Side-chain changes in a nanobody against a RelE/ParE family toxin

The target is a RelE/ParE family toxin from a type II toxin-antitoxin system of Enterobacterales. The site is largely helical and mixes hydrophobic side chains with acidic ones, with further residues supplied by nearby loops and a strand.

Target sequence: MAVYTTKLFDKKLKSEIFSDTYLCEIAHEVMNGRFEGDLGGGVIKKRIALNAGKSAGARTIIFFKLGSNLFFADGWKKNQVRKGVKEIQDDELAVYKDIAGDLLQLTVQQIAQLVKVKELREVKCNDCKD

The binder is a nanobody of 118 residues, with this starting sequence: QVQLVESGGGLVQPGGSLRLSCAASGFTFSSYAMTWVRQAPGKGPEWIAVITKSGHTYRTDSTKGRFTISRDNAKNTLYLQMTSLKPEDTALYYCAKLFLPFFSEDYRGPGTQVTVSS

Here is the predicted structure of the unmutated complex.
């Protein structure tokens, strides 16, 4: 079971995050059922911390089902959510569910091709001895 | 053989409207996500909006809600409704078939020119 980021996630949040080690910690939490929202269809909303000294957090959309790979798919800073506007519009959630349905079923070869063309980035997680 | 052919571009005054069409053939149109992309002279491609095979849409902030993507699967046609056009919208507009939403283009059309000036 491996951890990936999408190009969209990296564009929005990679420079704001402590490290890939932190992403691995978040992925482990999600795999153990710790997250803020199960939006259905393998779409999970998870709160994350940004770089040290930043008080505003962020939200990430993760695609995961038990036994699948895990994908950091999208995200936004909490302070970018306008007053009176949903964090996730209904059409946006439907788009996430469409992507998750296809992405969570990809074969190892299909994922490897997406990494080769840089549409996905594998997050290298150290072996956990715990 | 996959073909995508755009139409509906042209010269329009600021504040005007245009509706772009993209006629698709050579693949099962209803099975794929589609996108509109624009490229202004001297700039890289800019994604405007994506529509899933189910008709759900995701659009960028760059158009500030002025552009609406839609599809008619019975006619194998993708649309872009453009309103409140500005000179900065001047570009070559093309449609593309996507592997998945937010992912790489499989095929793109030759594009249709939109020019916004007085």
């Amino acid at each position: 079971m491996a951890v990936y980021t999408t190009k969209l996630f990296d564009k929005k949040l990679k420079s704001e995050i402590f490290s890939d080690t932190y992403l691995c910690e978040i992925a482990h939490e999600v795999m153990n059922g710790r997250f803020e929202g199960d939006l259905g269809g393998g779409v999970i909303k998870k709160r994350i911390a940004l770089n040290a000294g930043k008080s505003a957090g962020a939200r990430t959309i993760i695609f995961f089902k038990l036994g699948s790979n895990l994908f950091f798919a999208d995200g936004w800073k909490k302070n970018q959510v306008r007053k009176g506007v949903k964090e996730i519009q209904d059409d946006e959630l439907a788009v996430y569910k469409d992507i998750a349905g296809d992405l969570l079923q990809l074969t190892v070869q299909q994922i490897a091709q997406l990494v080769k063309v840089k549409e996905l980035r594998e997050v290298k997680c150290n072996d956990c001895k715990d | 053989q996959v073909q995508l052919v755009e139409s509906g571009g042209g010269l329009v005054q600021p504040g005007g409207s245009l509706r772009l069409s993209c006629a698709a053939s050579g693949f099962t149109f209803s099975s794929y996500a589609m996108t509109w992309v624009r490229q202004a002279p001297g700039k890289g491609p800019e994604w405007i909006a994506v529509i899933t095979k189910s008709g759900h849409t995701y659009r960028t902030d760059s158009t500030k809600g002025r552009f609406t993507i839609s599809r008619d699967n019975a006619k194998n046609t993708l649309y872009l409704q453009m309103t409140s056009l500005k000179p900065e919208d001047t570009a070559l507009y093309y449609c593309a078939k996507l592997f998945l939403p937010f992912f790489s283009e499989d095929y793109r059309g030759p594009g249709t020119q939109v020019t916004v000036s007085s």

Residues are numbered sequentially along each chain, not by an antibody scheme. All structures and outcomes here are computed from models of the interface, not measured.

In the starting design, the nanobody's CDR2 loop lies against target Glu92, Ala94, Val95 and Asp98. Its CDR3 loop sets a hydrophobic stretch, Phe99 to Phe103, against a surface that includes target Leu8, Val95, Ile99, Leu103 and Leu114. Each variant is compared with the reference, meaning the best design so far, which at first is the starting design.

The first variant, S54R in CDR2, is a better predicted binder. The serine only grazes target Asp98, whereas the longer arginine rests against it and forms salt bridges with both Asp98 and Asp102. These aspartates lie about one helical turn apart, and reaching both with a single side chain probably accounts for the gain. This variant becomes the reference.

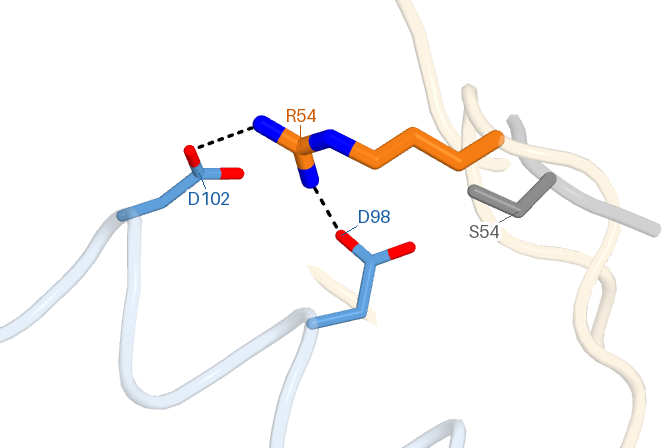
The S54R change beside target Asp98 and Asp102, with the old side chain in gray, the new one in orange and target residues in blue. Each close-up shows one of several predicted models, with close polar atoms joined by dashes; a bond that most other predictions lack is treated as absent in the text.

With R54I at the same position, predicted affinity falls sharply. The model can no longer place the nanobody reliably, so the new contacts are unknown. Isoleucine is short, branched and nonpolar, and it presumably offers the target's two aspartates nothing in exchange for the lost salt bridges. The reference keeps Arg54.

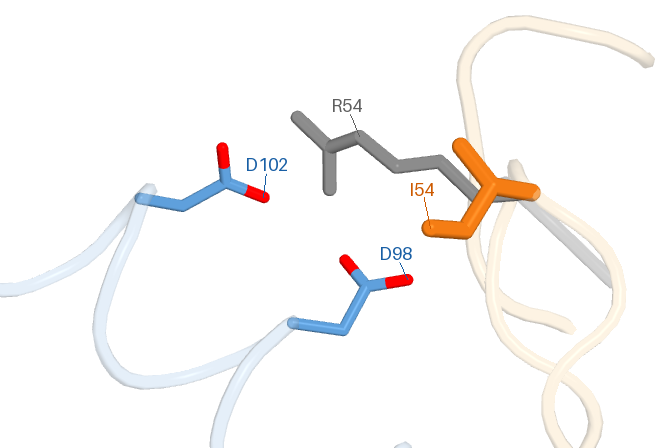
The R54I variant laid onto the reference pose, with target Asp98 and Asp102.

In CDR3, L100V is predicted to impair binding severely. Binder Leu100 lies against target Asp102 and Leu103, while the valine variant has no dependable binding geometry. Valine is also hydrophobic, but it is a carbon shorter and branches next to the backbone, which suggests that reach and shape matter here.

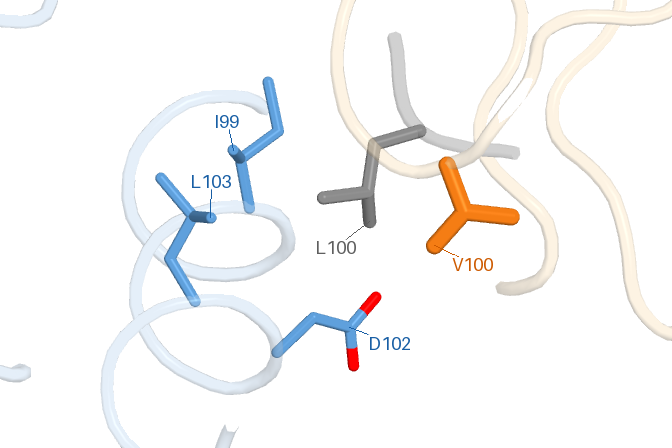
The L100V change with target Ile99, Asp102 and Leu103.

The neighboring change F99K gives a poorer predicted binder. In the reference, binder Phe99 rests on target Leu114; with lysine, the arrangement of the complex is uncertain. A flexible, charged side chain is probably a poor substitute for a flat nonpolar ring beside a leucine, and Phe99 stays.

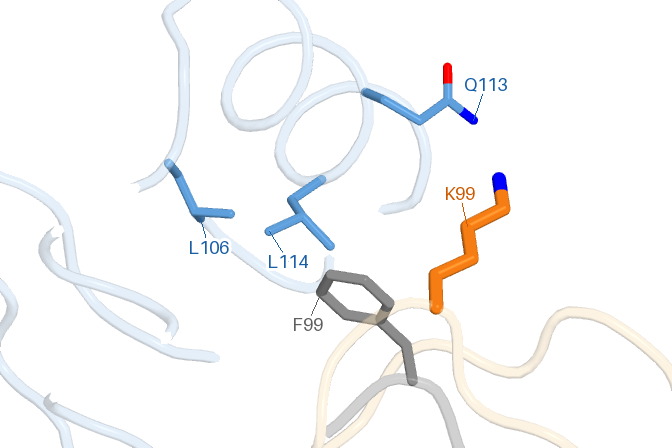
The F99K change with target Leu106, Gln113 and Leu114.

Further along CDR3, F103N makes the modelled interface deteriorate greatly. Binder Phe103 touches target Leu103 and Glu119 in the reference, but no trustworthy contacts emerge for the asparagine. A small polar amide likely cannot cover the surface that the ring covers.

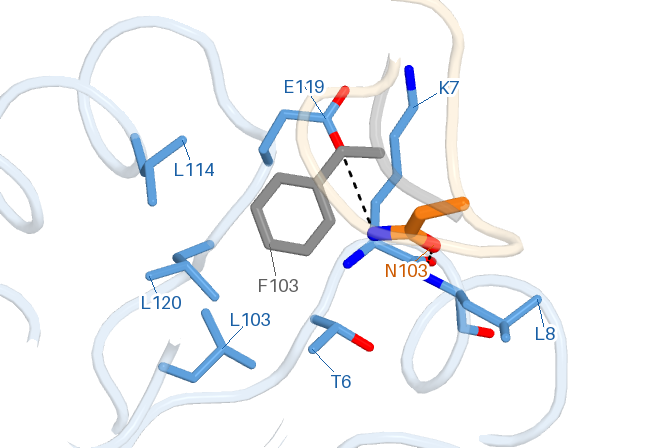
The F103N change among target Thr6, Lys7, Leu8, Leu103, Leu114, Glu119 and Leu120.

The F103Y variant is also expected to be a weaker binder, though by a smaller margin. Tyrosine retains the ring that meets target Leu103 and Glu119, yet this complex too is poorly defined. One reading is that the ring preserves some of the fit while the added hydroxyl is hard to accommodate. Phe103 remains in the reference.

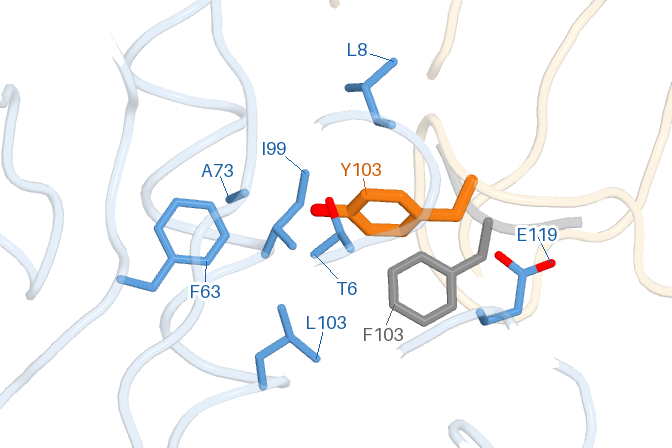
The F103Y change among target Thr6, Leu8, Phe63, Ala73, Ile99, Leu103 and Glu119.

Predicted affinity falls with P101M, in the middle of CDR3. Binder Pro101 sits against target Val95 and Ile99, and the methionine variant cannot be positioned with confidence. Proline supplies a compact nonpolar surface and also restricts the backbone, so a long, flexible replacement may cost both fit and loop shape. The proline is retained.

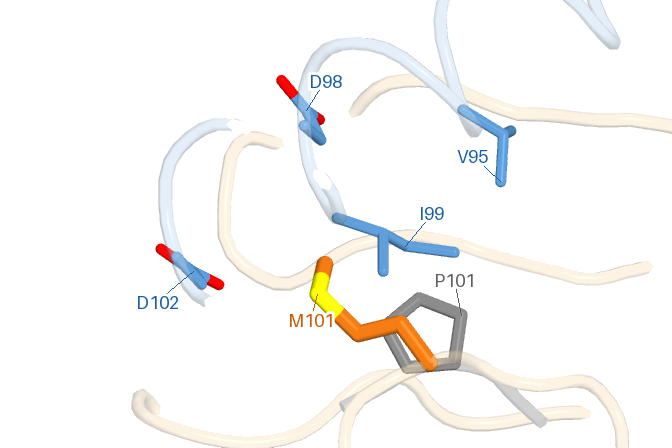
The P101M change with target Val95, Asp98, Ile99 and Asp102.

Back in CDR2, K53A yields a far poorer predicted binder. Binder Lys53 forms a salt bridge with target Asp102, which alanine has neither the length nor the charge to make. The model finds no convincing placement for the variant, but loss of this charge pair is a plausible cause. Lys53 stays.

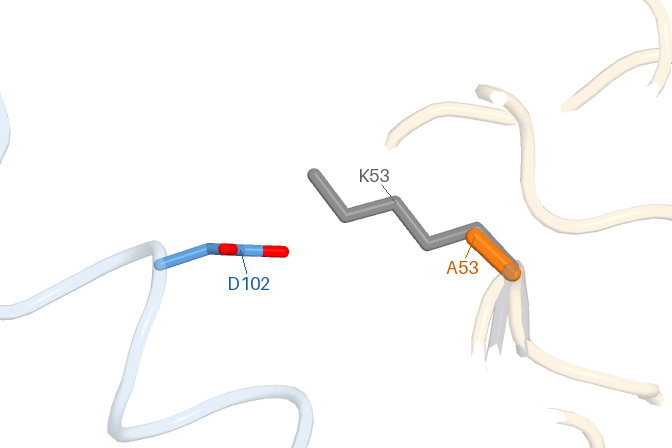
The K53A variant laid onto the reference pose, with target Asp102.

The CDR3 change F102R is predicted to impair binding greatly. Binder Phe102 nestles against target Leu8, Val95 and Ile99, all hydrophobic. Arginine leaves the binding geometry unresolved, probably because its charged end would have to shed water among side chains that cannot compensate it. The change is set aside.

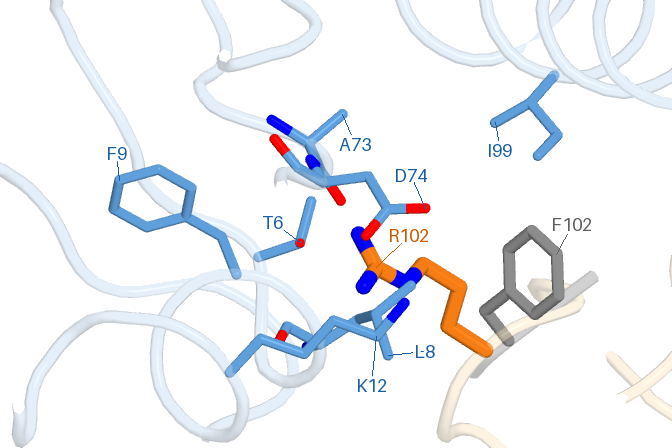
The F102R variant laid onto the reference pose, with target Thr6, Leu8, Phe9, Lys12, Ala73, Asp74 and Ile99.

With Y58A in CDR2, the modelled interface improves greatly. Binder Tyr58 lies against target Glu92, whereas alanine only brushes Asp91, Glu92 and Val95. The contacts alone do not explain the gain, although the bulky ring may have hindered the seating of the rest of the loop. The variant becomes the reference, now carrying S54R + Y58A.

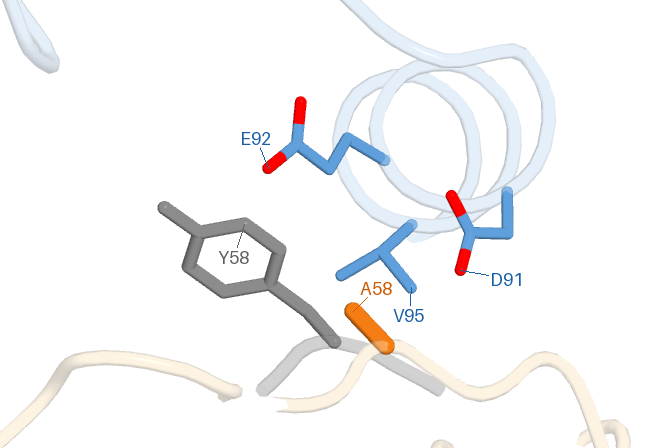
The Y58A change with target Asp91, Glu92 and Val95.

On this background, T52L in CDR2 is expected to give a much weaker binder. Binder Thr52 fits against target Val95 and Asp98 and forms a hydrogen bond to Asp98. Leucine is larger and has no hydroxyl, so it would forfeit that bond and might crowd the helix, though the model is too uncertain to show this. Thr52 is kept.

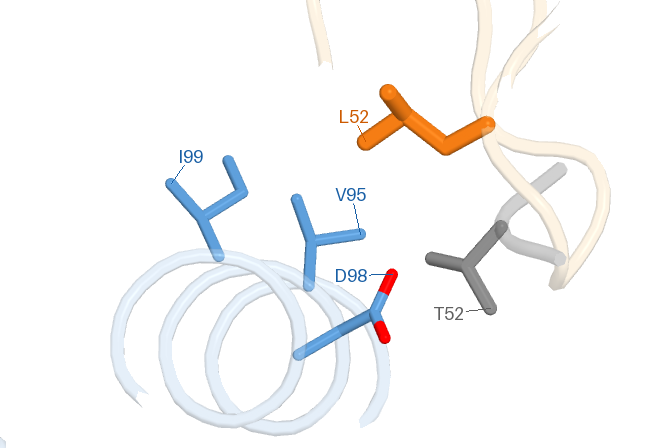
The T52L change with target Val95, Asp98 and Ile99.

In CDR3, F102I makes predicted affinity fall steeply. The nanobody shifts on the target, and the isoleucine meets target Glu119 instead of the Leu8, Val95 and Ile99 touched by phenylalanine. Its neighbors lose contacts too: binder Leu100 with target Asp102, binder Pro101 with target Val95, and binder Phe103 with target Glu119. Taken with F102R, this suggests that the position needs the size and shape of the ring, as well as its nonpolar character, to hold CDR3 in place. The reference is unchanged.

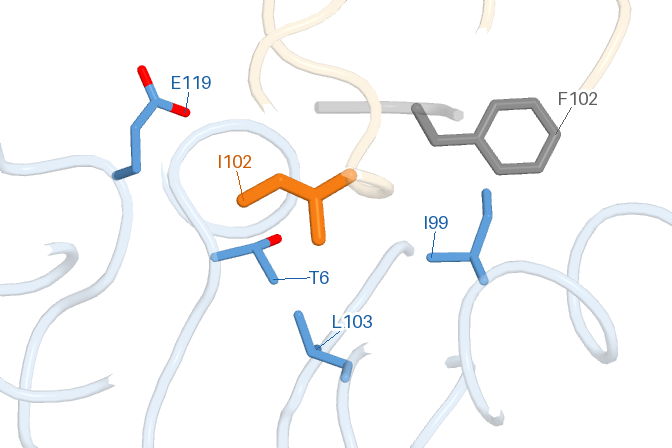
The F102I change, with the reference binder laid onto the new pose, beside target Thr6, Ile99, Leu103 and Glu119.

The CDR2 change R54Y is predicted to improve binding. Arginine's salt bridges are gone, but tyrosine lies against both target Asp98 and Asp102 and forms a hydrogen bond to Asp102. Binder His56 also gains packing against Asp98. A positive charge therefore seems dispensable at position 54: what arginine and tyrosine share, and serine and isoleucine lack, is a long side chain ending in a hydrogen bond donor. Tyr54 is carried forward with Ala58 in the new reference.

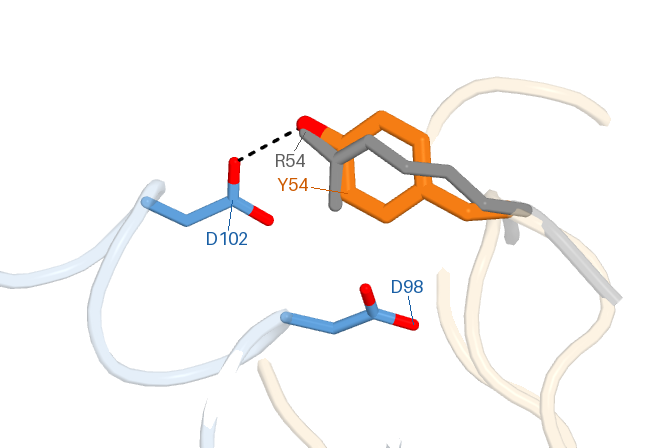
The R54Y change with target Asp98 and Asp102.

Nearby in CDR2, H56Y produces a much poorer predicted binder. Binder His56 rests on target Ala94 and Asp98 and forms a hydrogen bond to Asp98, while the tyrosine variant settles into no reliable arrangement. Tyrosine carries its polar group farther from the backbone and may overshoot the aspartate. His56 stays.

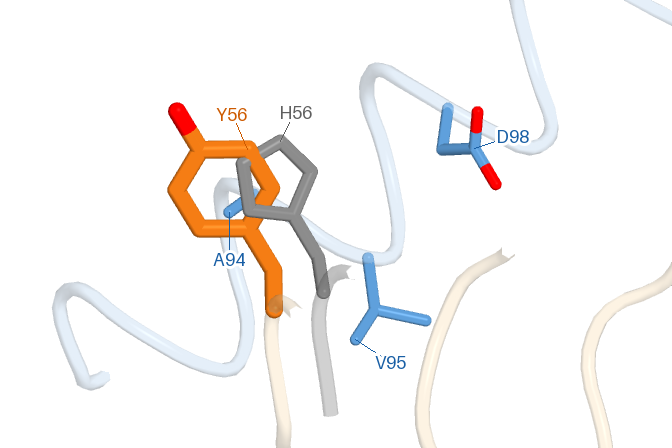
The H56Y change with target Ala94, Val95 and Asp98.

The modelled interface also deteriorates markedly with H56R. Arginine still lies against target Ala94 and Asp98, and a salt bridge to Asp98 replaces the hydrogen bond, so the contacts do not account for the loss. Since both longer replacements fare badly, the compact histidine ring may simply suit the space better. The change is not kept.

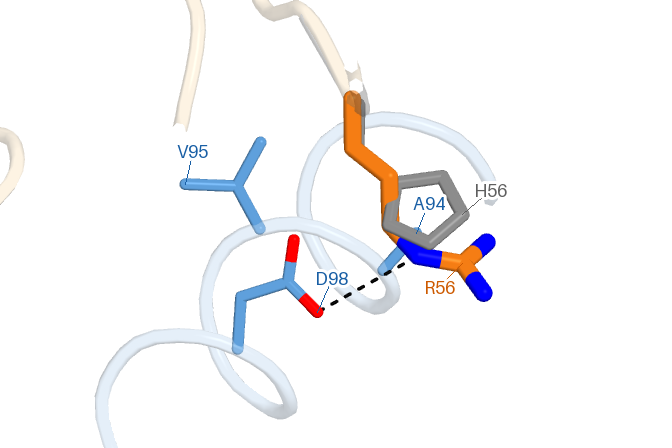
The H56R change with target Ala94, Val95 and Asp98.

The best design overall differs from the start by S54Y + Y58A. It is a far better predicted binder than the starting design, and its interface is modelled with confidence.

Final sequence: QVQLVESGGGLVQPGGSLRLSCAASGFTFSSYAMTWVRQAPGKGPEWIAVITKYGHTARTDSTKGRFTISRDNAKNTLYLQMTSLKPEDTALYYCAKLFLPFFSEDYRGPGTQVTVSS

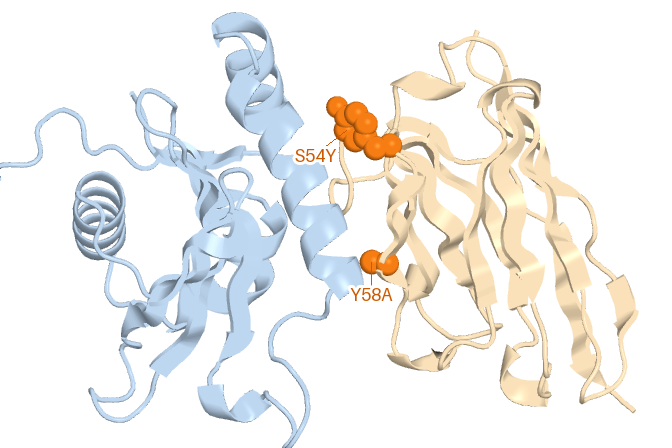
The whole final complex, with the target in pale blue, the binder in pale orange and the changed side chains, Tyr54 and Ala58, as orange spheres.

Against this target, the predictions favor a binder that meets the acidic pair Asp98 and Asp102 with polar CDR2 side chains of the right length. Small Thr52 and compact His56 form hydrogen bonds to target Asp98, and Lys53 pairs with target Asp102. Position 54 does best with a long, polar-tipped side chain, tyrosine ahead of arginine, while position 58 does much better with alanine than with tyrosine.

In CDR3, the predictions favor closely fitted nonpolar side chains. Binder Phe99 covers target Leu114, Leu100 reaches target Asp102 and Leu103, and Pro101 meets target Val95 and Ile99. Binder Phe102 lies against target Leu8, Val95 and Ile99, and Phe103 against target Leu114 and Glu119. Binder Ser104 adds hydrogen bonds to target Lys7 and Glu119, and framework Asp61 forms a salt bridge with target Arg82, though no variant tests either position.

The predictions disfavor charged or polar groups in the hydrophobic stretch of CDR3, smaller branched residues at positions 100 and 102, and a flexible replacement for Pro101. In CDR2 they disfavor purely nonpolar side chains at 53 and 54 and added bulk at 52 and 56. Even beside the target's aspartates, a side chain that fits appears to count for more than an extra salt bridge.